The target is a nucleoside phosphorylase from Arcobacteraceae.

Target sequence: MSNKTLIHSALLCECQCLIDFFKLKQDKSCSAFKLYHNETIVLVVSGIGKENTINALRFAFEHFAIKKAINIGIAGCKDEAIKIGTLFCTNKQIENLHFTTLTTIDKPLDKKDNLKTTLVDMEAFYFEEYCKQYCENITVLKVVSDYLDTNIPKKSFIIDLIRKSFNQWKNLI

Starting minibinder: EEEEDSDEDDEELAEALEGFFGKDELESFDPESEESVKIFRSYFRRFMLLLFEDVDDDEKIEEIHEKARAIYEKLISKQ

Predicted starting complex, target first:
Amino acid sequence: MSNKTLIHSALLCECQCLIDFFKLKQDKSCSAFKLYHNETIVLVVSGIGKENTINALRFAFEHFAIKKAINIGIAGCKDEAIKIGTLFCTNKQIENLHFTTLTTIDKPLDKKDNLKTTLVDMEAFYFEEYCKQYCENITVLKVVSDYLDTNIPKKSFIIDLIRKSFNQWKNLI
Amino acid sequence: EEEEDSDEDDEELAEALEGFFGKDELESFDPESEESVKIFRSYFRRFMLLLFEDVDDDEKIEEIHEKARAIYEKLISKQ
Repeated sequence: MSNKTLIHSALLCECQCLIDFFKLKQDKSCSAFKLYHNETIVLVVSGIGKENTINALRFAFEHFAIKKAINIGIAGCKDEAIKIGTLFCTNKQIENLHFTTLTTIDKPLDKKDNLKTTLVDMEAFYFEEYCKQYCENITVLKVVSDYLDTNIPKKSFIIDLIRKSFNQWKNLI
Repeated sequence: EEEEDSDEDDEELAEALEGFFGKDELESFDPESEESVKIFRSYFRRFMLLLFEDVDDDEKIEEIHEKARAIYEKLISKQ
């Protein structure tokens, strides 16, 4: 049996299009977070932050054979010259994908994570640190959703942002 | 009593916001630090996205968002 690709998102709207496209089936035996899979993909919707991220990833690596891991989600952006919807890989350079730097914050009082980077999220660092213990092919993908204000995009807008990015990275699955 | 209903809903939302941020984190807010302001705004946005995960009514979402933003601004101004 071939190993699976793990896909991690914090929020359902960040990965709804993947569930639809790959016809993933929800595994309702998991109550702590949302879990979807098919023959080749395991997708976890962890919730926000360090603890939720690690709990969902631990479960995935304990119950499935994982050959590579992808984090996909939205991020806030300090540079307003960068268009909303722009896709970046933040942990390595990949041909034909933009690269930039990312700070992950778990709590607002994380003094170690100054905002020196272009992007901000709440999960990517913990995704990388956990997954690197168990697999080598790890990719962090972020779509710019906002410029760090208090305005809230609709769920449908976020779903659309991720959907429009998908052709740029779907071959990594 | 109409006042009590409005105050009760706002109090529940405020408690949820406070729980999401954490008391020590709220006390750490620095309005003169761009980093602090941007970090707190990022958390507020993520809280709202979580709150609306199972809500499809745009008018209800906007109503709650307005209330939550007002409560958020009040919470961080007290620190």

All structures and mutation effects here are inferred from a model's predictions, not measured.

Problem 1. How does F44T/V55Y, in binder helix 3 and the following loop, affect the starting design?

Solution. The pair is predicted to be deleterious. F44 rested against target T150, and V55's backbone hydrogen-bonded to target K155. The mutant cannot be placed reliably, so neither change can be singled out.

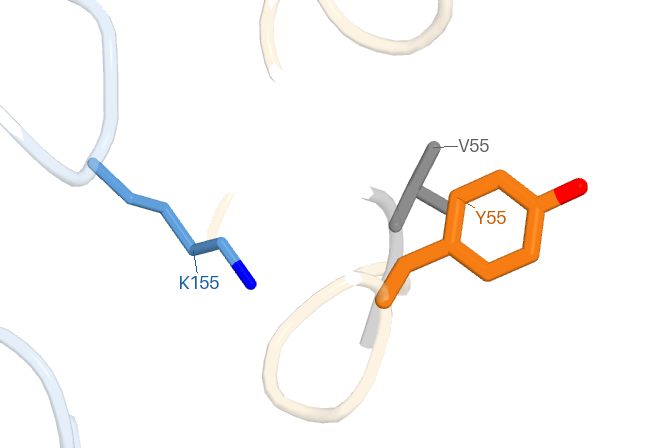
V55Y near target K155, with the old side chain gray, the new one orange and target residues blue. Dashes in these pictures mark polar contacts in a single prediction; some don't hold up in repeat predictions, and the text doesn't count them.

Problem 2. What does Y43L/H65F, in helices 3 and 4, do to the starting design?

Solution. Binding becomes far more likely, by the model, and this is now the working design. L43 gives up tyrosine's hydrogen bonds to the backbone of target I105, D106 and K107 but still packs against I105, P108 and M122. F65 loses histidine's bond to target T150 and lies against I152 and P153. Binder F20 also reaches target I48 and M122. Nonpolar side chains may suit these greasy patches, though the credit cannot be divided.

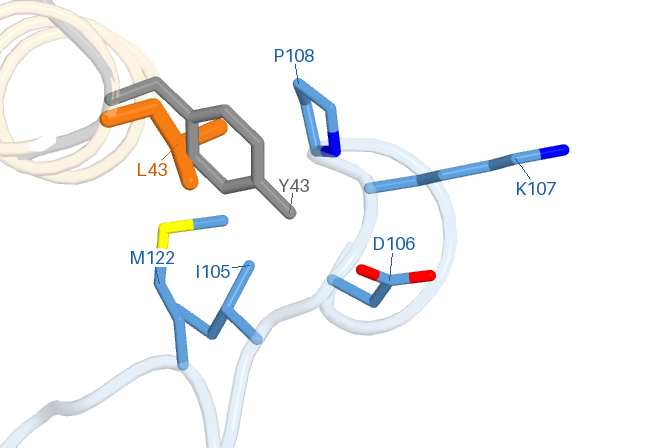
Y43L with target I105, D106, K107, P108 and M122.

Problem 3. How does K38Q, in helix 3, compare with the working design?

Solution. It is predicted to be neutral and is not kept. Glutamine leans on target L148 as lysine did, suggesting that the positive charge is dispensable.

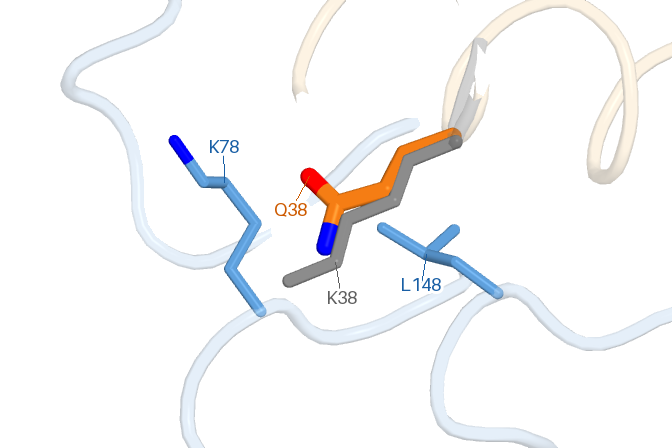
K38Q with target K78 and L148.

Problem 4. What follows from E25G/K38R, in helices 2 and 3?

Solution. A much weaker binder is expected. E25 lay against target P108 and K38 against target L148, and the mutant has no dependable pose. Glycine removes a side chain and can loosen a helix, but arginine's part is unresolved.

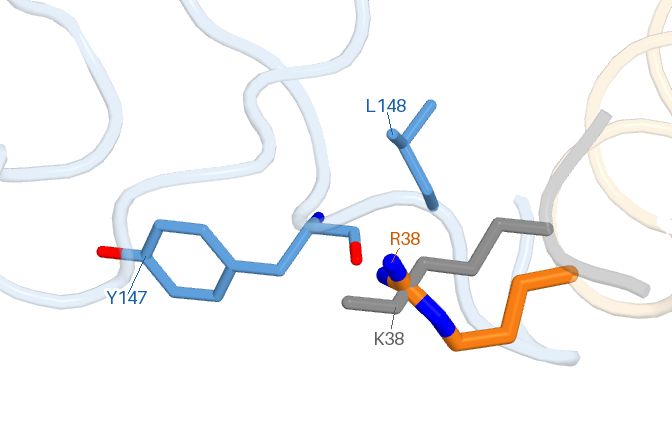
K38R with target Y147 and L148.

Problem 5. How does F20V/K38E, in helices 1 and 3, fare?

Solution. It is predicted to be severely damaging. No trustworthy pose emerges. Valine may be too short to replace F20 against target I48 and M122, while the charge reversal beside target L148 could also contribute.

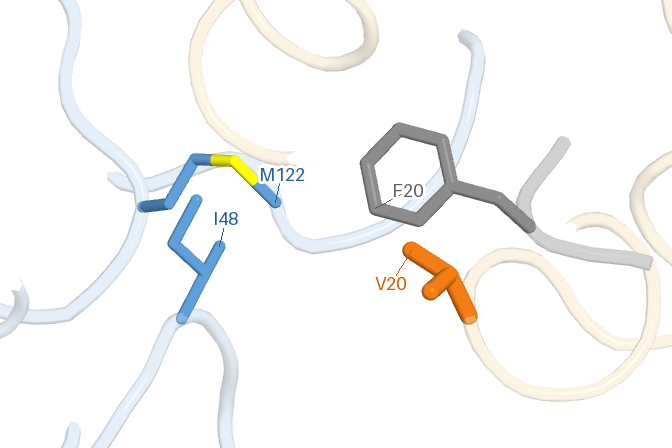
F20V with target I48 and M122.

Problem 6. What is the effect of R46Y/L49M, both in helix 3?

Solution. The model makes this design far less likely to bind. Y46 still touches target I74 and M122 but loses arginine's salt bridges to E14 and E123. M49 retains leucine's contacts with target L11 and I158. Leaving the acidic pair without its partner is a plausible cost, although methionine may share the blame.

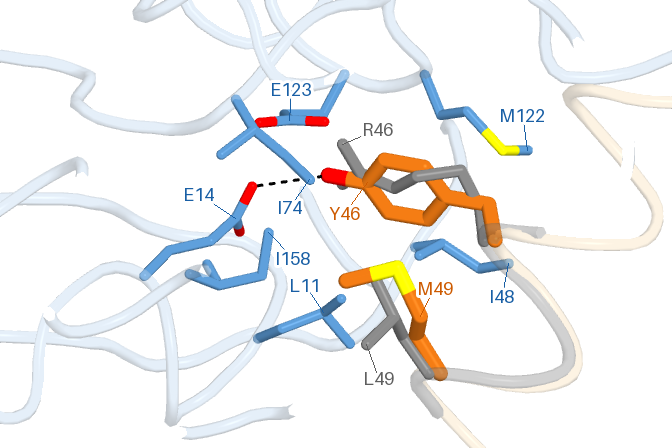
R46Y/L49M with target L11, E14, I48, I74, M122, E123 and I158.

Problem 7. What happens with S42I, in helix 3?

Solution. This mutation is predicted to be strongly deleterious. Serine only grazed target V120 and L148, and the mutant cannot be docked with confidence. A bulky, branched side chain may not fit there.

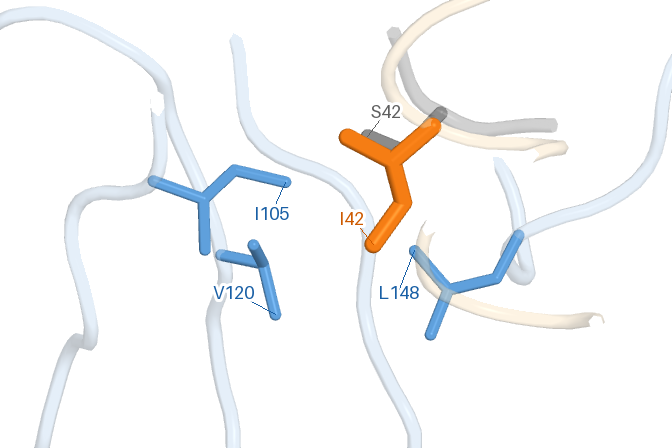
S42I with target I105, V120 and L148.

Problem 8. How does L50T/F65M, in helices 3 and 4, compare?

Solution. The pair is predicted to be tolerated, without gain, and is set aside. T50 only brushes target L11 and I48, where leucine packed, and M65 keeps target I152 but loses P153. New contacts from binder I39 and L43 may compensate.

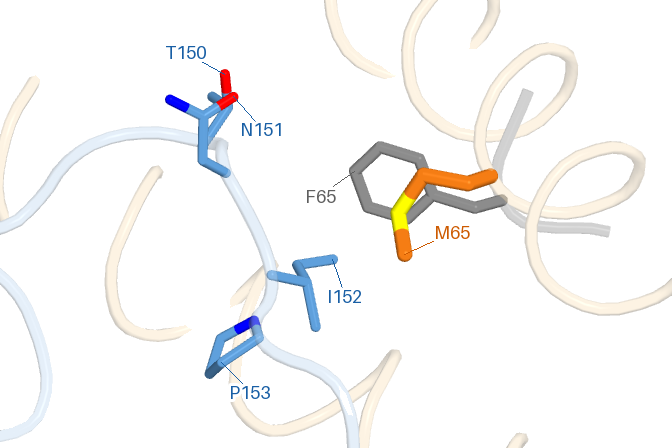
F65M with target T150, N151, I152 and P153.

Problem 9. What does L50Q do in helix 3?

Solution. It is expected to give a stronger binder and joins the working design. Glutamine preserves leucine's packing against target L11 and I48 and adds a hydrogen bond to the I48 backbone. It probably combines reach, which threonine lacked, with a useful polar tip.

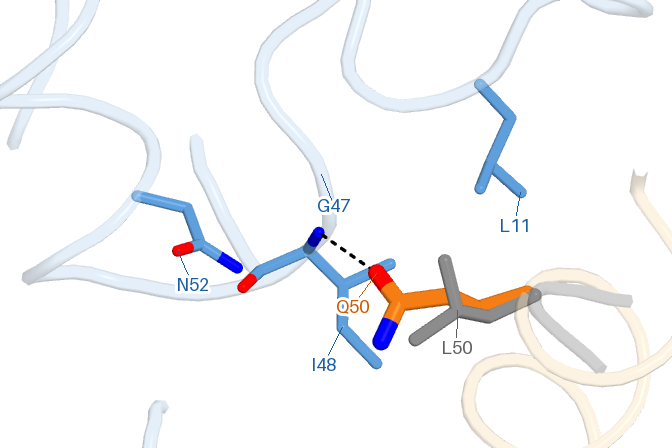
L50Q with target L11, G47, I48 and N52.

Problem 10. How does R46V, in helix 3, change the prediction?

Solution. By the model, binding is less likely. Valine stays against target I48 and M122 but loses L11 and the salt bridges to E14 and E123. This lone substitution supports the inference that arginine's length and charge matter.

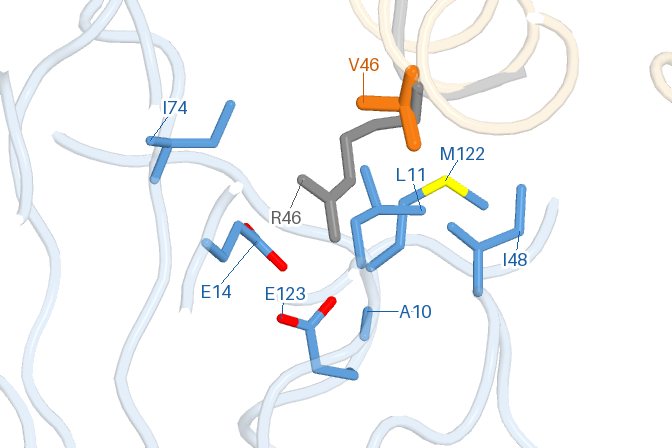
R46V with target L11, E14, I48, M122 and E123.

Problem 11. What comes of I39D/D54W, in helix 3 and the following loop?

Solution. The predicted damage is large. I39 nestled among target I105, P108 and L115, whereas aspartate merely skims L109. W54 forfeits the salt bridge to target K34 and finds no lasting partner, and the binder shifts. Either a charge facing a nonpolar patch or the lost ion pair could be responsible.

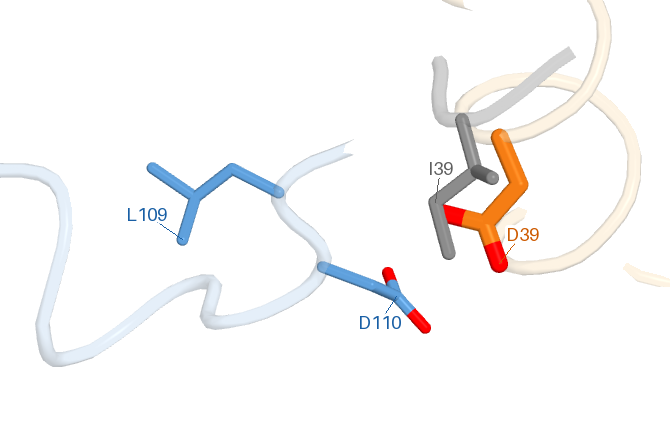
I39D with target L109 and D110, the old binder overlaid on the new pose.

Problem 12. How does F20I/I61S, in helices 1 and 4, fare?

Solution. This design is expected to bind much more weakly. I20 loses phenylalanine's hold on target I48 and M122, and S61 loses a glancing contact with target I152. As with valine, position 20 may lack reach, though serine could also weaken the binder's own packing.

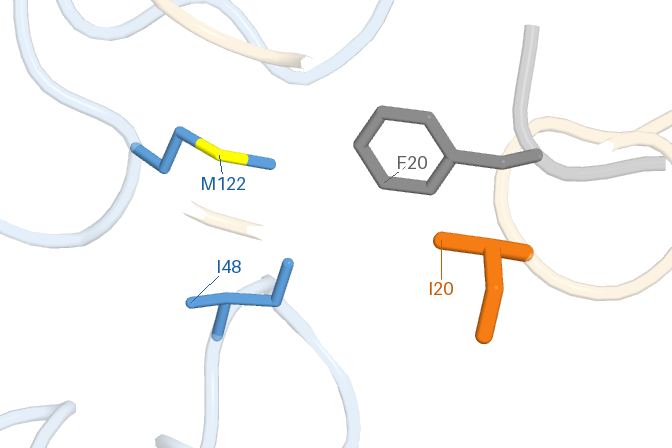
F20I with target I48 and M122.

Problem 13. What is the effect of E62L, in helix 4?

Solution. The prediction is neutral, so the working design stands. Both side chains only graze target I152, apparently too lightly for their chemistry to matter.

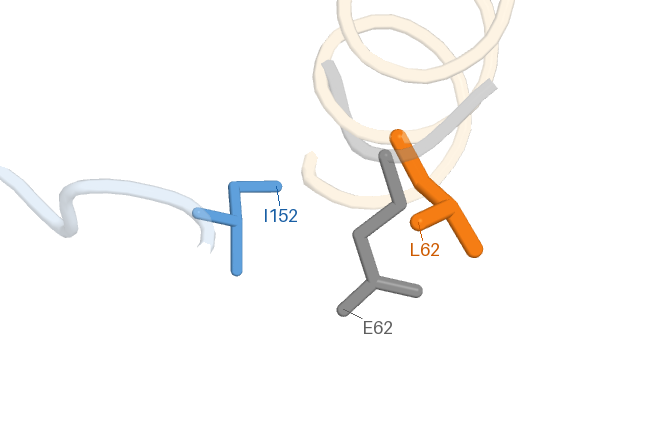
E62L with target I152.

Problem 14. What follows from S28E/R46Y, in helices 2 and 3?

Solution. Together they are predicted to be deleterious. E28 brushes target K112, where serine had no stable contact. Y46 hydrogen-bonds to the backbone of target V120 but again loses the salt bridges to E14 and E123. That loss is common to every replacement of R46, making it the likelier cause.

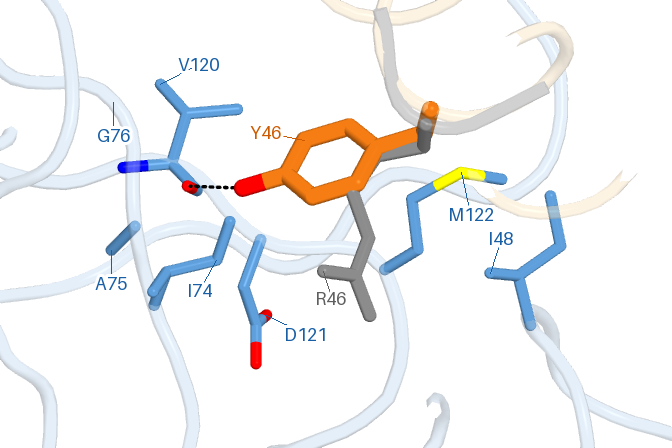
R46Y with target I74, V120, D121 and M122.

Problem 15. What does L43Y/V55E, in helix 3 and the following loop, do?

Solution. Binding is far less likely, according to the model. Y43 retains leucine's packing partners and adds hydrogen bonds to the backbone of target I105 and D121, while E55 keeps valine's backbone bond to target K155. Binder E25 loses target P108 and binder R46 loses target L11, but the contacts do not clearly explain so large a drop.

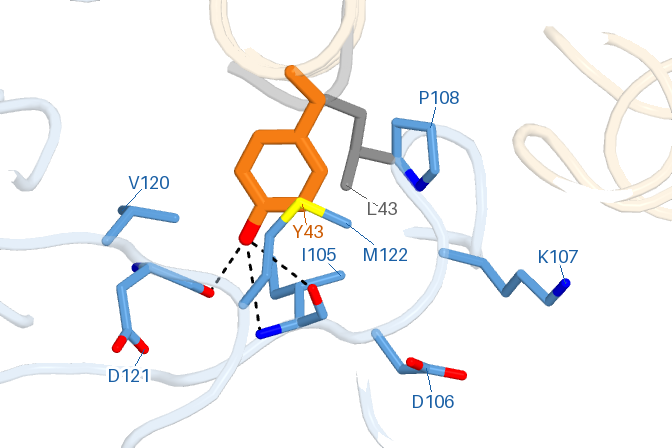
L43Y with target I105, K107, P108, V120, D121 and M122.

Problem 16. How does E35D/R69K, in helices 3 and 4, compare?

Solution. The pair is predicted to be advantageous and is kept. The shorter D35 trades a salt bridge with target K78 for a hydrogen bond to the L115 backbone. K69 hydrogen-bonds to target T150, whose backbone arginine had engaged. Binder E25 and R45 gain bonds to the backbone of target L109 and D149, respectively. A closer polar fit may explain the gain, but neither mutation is isolated.

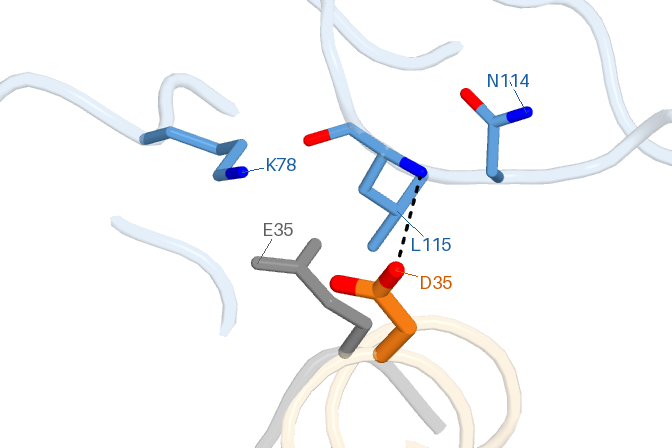
E35D with target K78, N114 and L115.

The best design carries E35D/Y43L/L50Q/H65F/R69K. It has a confidently modelled interface and is predicted to be far more likely to bind than the start.

Final sequence: EEEEDSDEDDEELAEALEGFFGKDELESFDPESEDSVKIFRSLFRRFMLQLFEDVDDDEKIEEIFEKAKAIYEKLISKQ

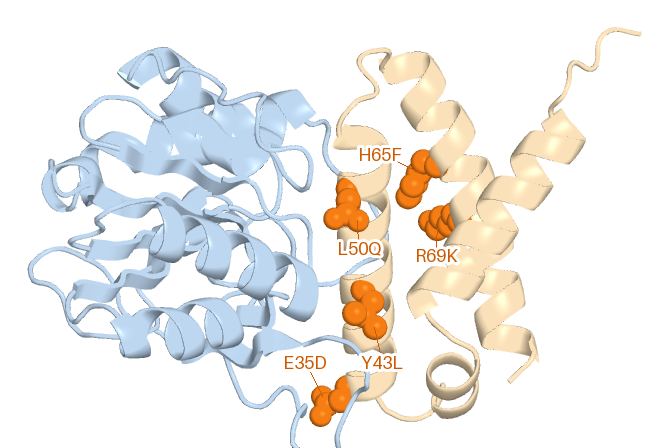
The final complex, with the target pale blue, the binder pale orange and side chains that differ from the start as orange spheres.

The predictions favor a binder whose helix 3 carries most of the interface. The clearest preferences, from single mutations, are arginine at 46 for target E14 and E123, glutamine at 50 for target L11 and I48, and small serine over isoleucine at 42.

Paired mutations suggest, less firmly, nonpolar side chains on the target's nonpolar patches: binder F20 on I48 and M122, I39 on I105 and L115, L43 on I105 and M122, and F65 on I152, where methionine may also serve. Around these, the favored design places binder D35 at target L115, K69 at target T150 and D54 at target K34. Positions 38 and 62 tolerate glutamine and leucine, respectively.

The model argues against removing the charge at 46, adding bulk at 42 and, tentatively, shrinking 20 or putting an acid at 39. Extra hydrogen bonds alone do not ensure stronger predicted binding, as the designs with tyrosine at 43 illustrate.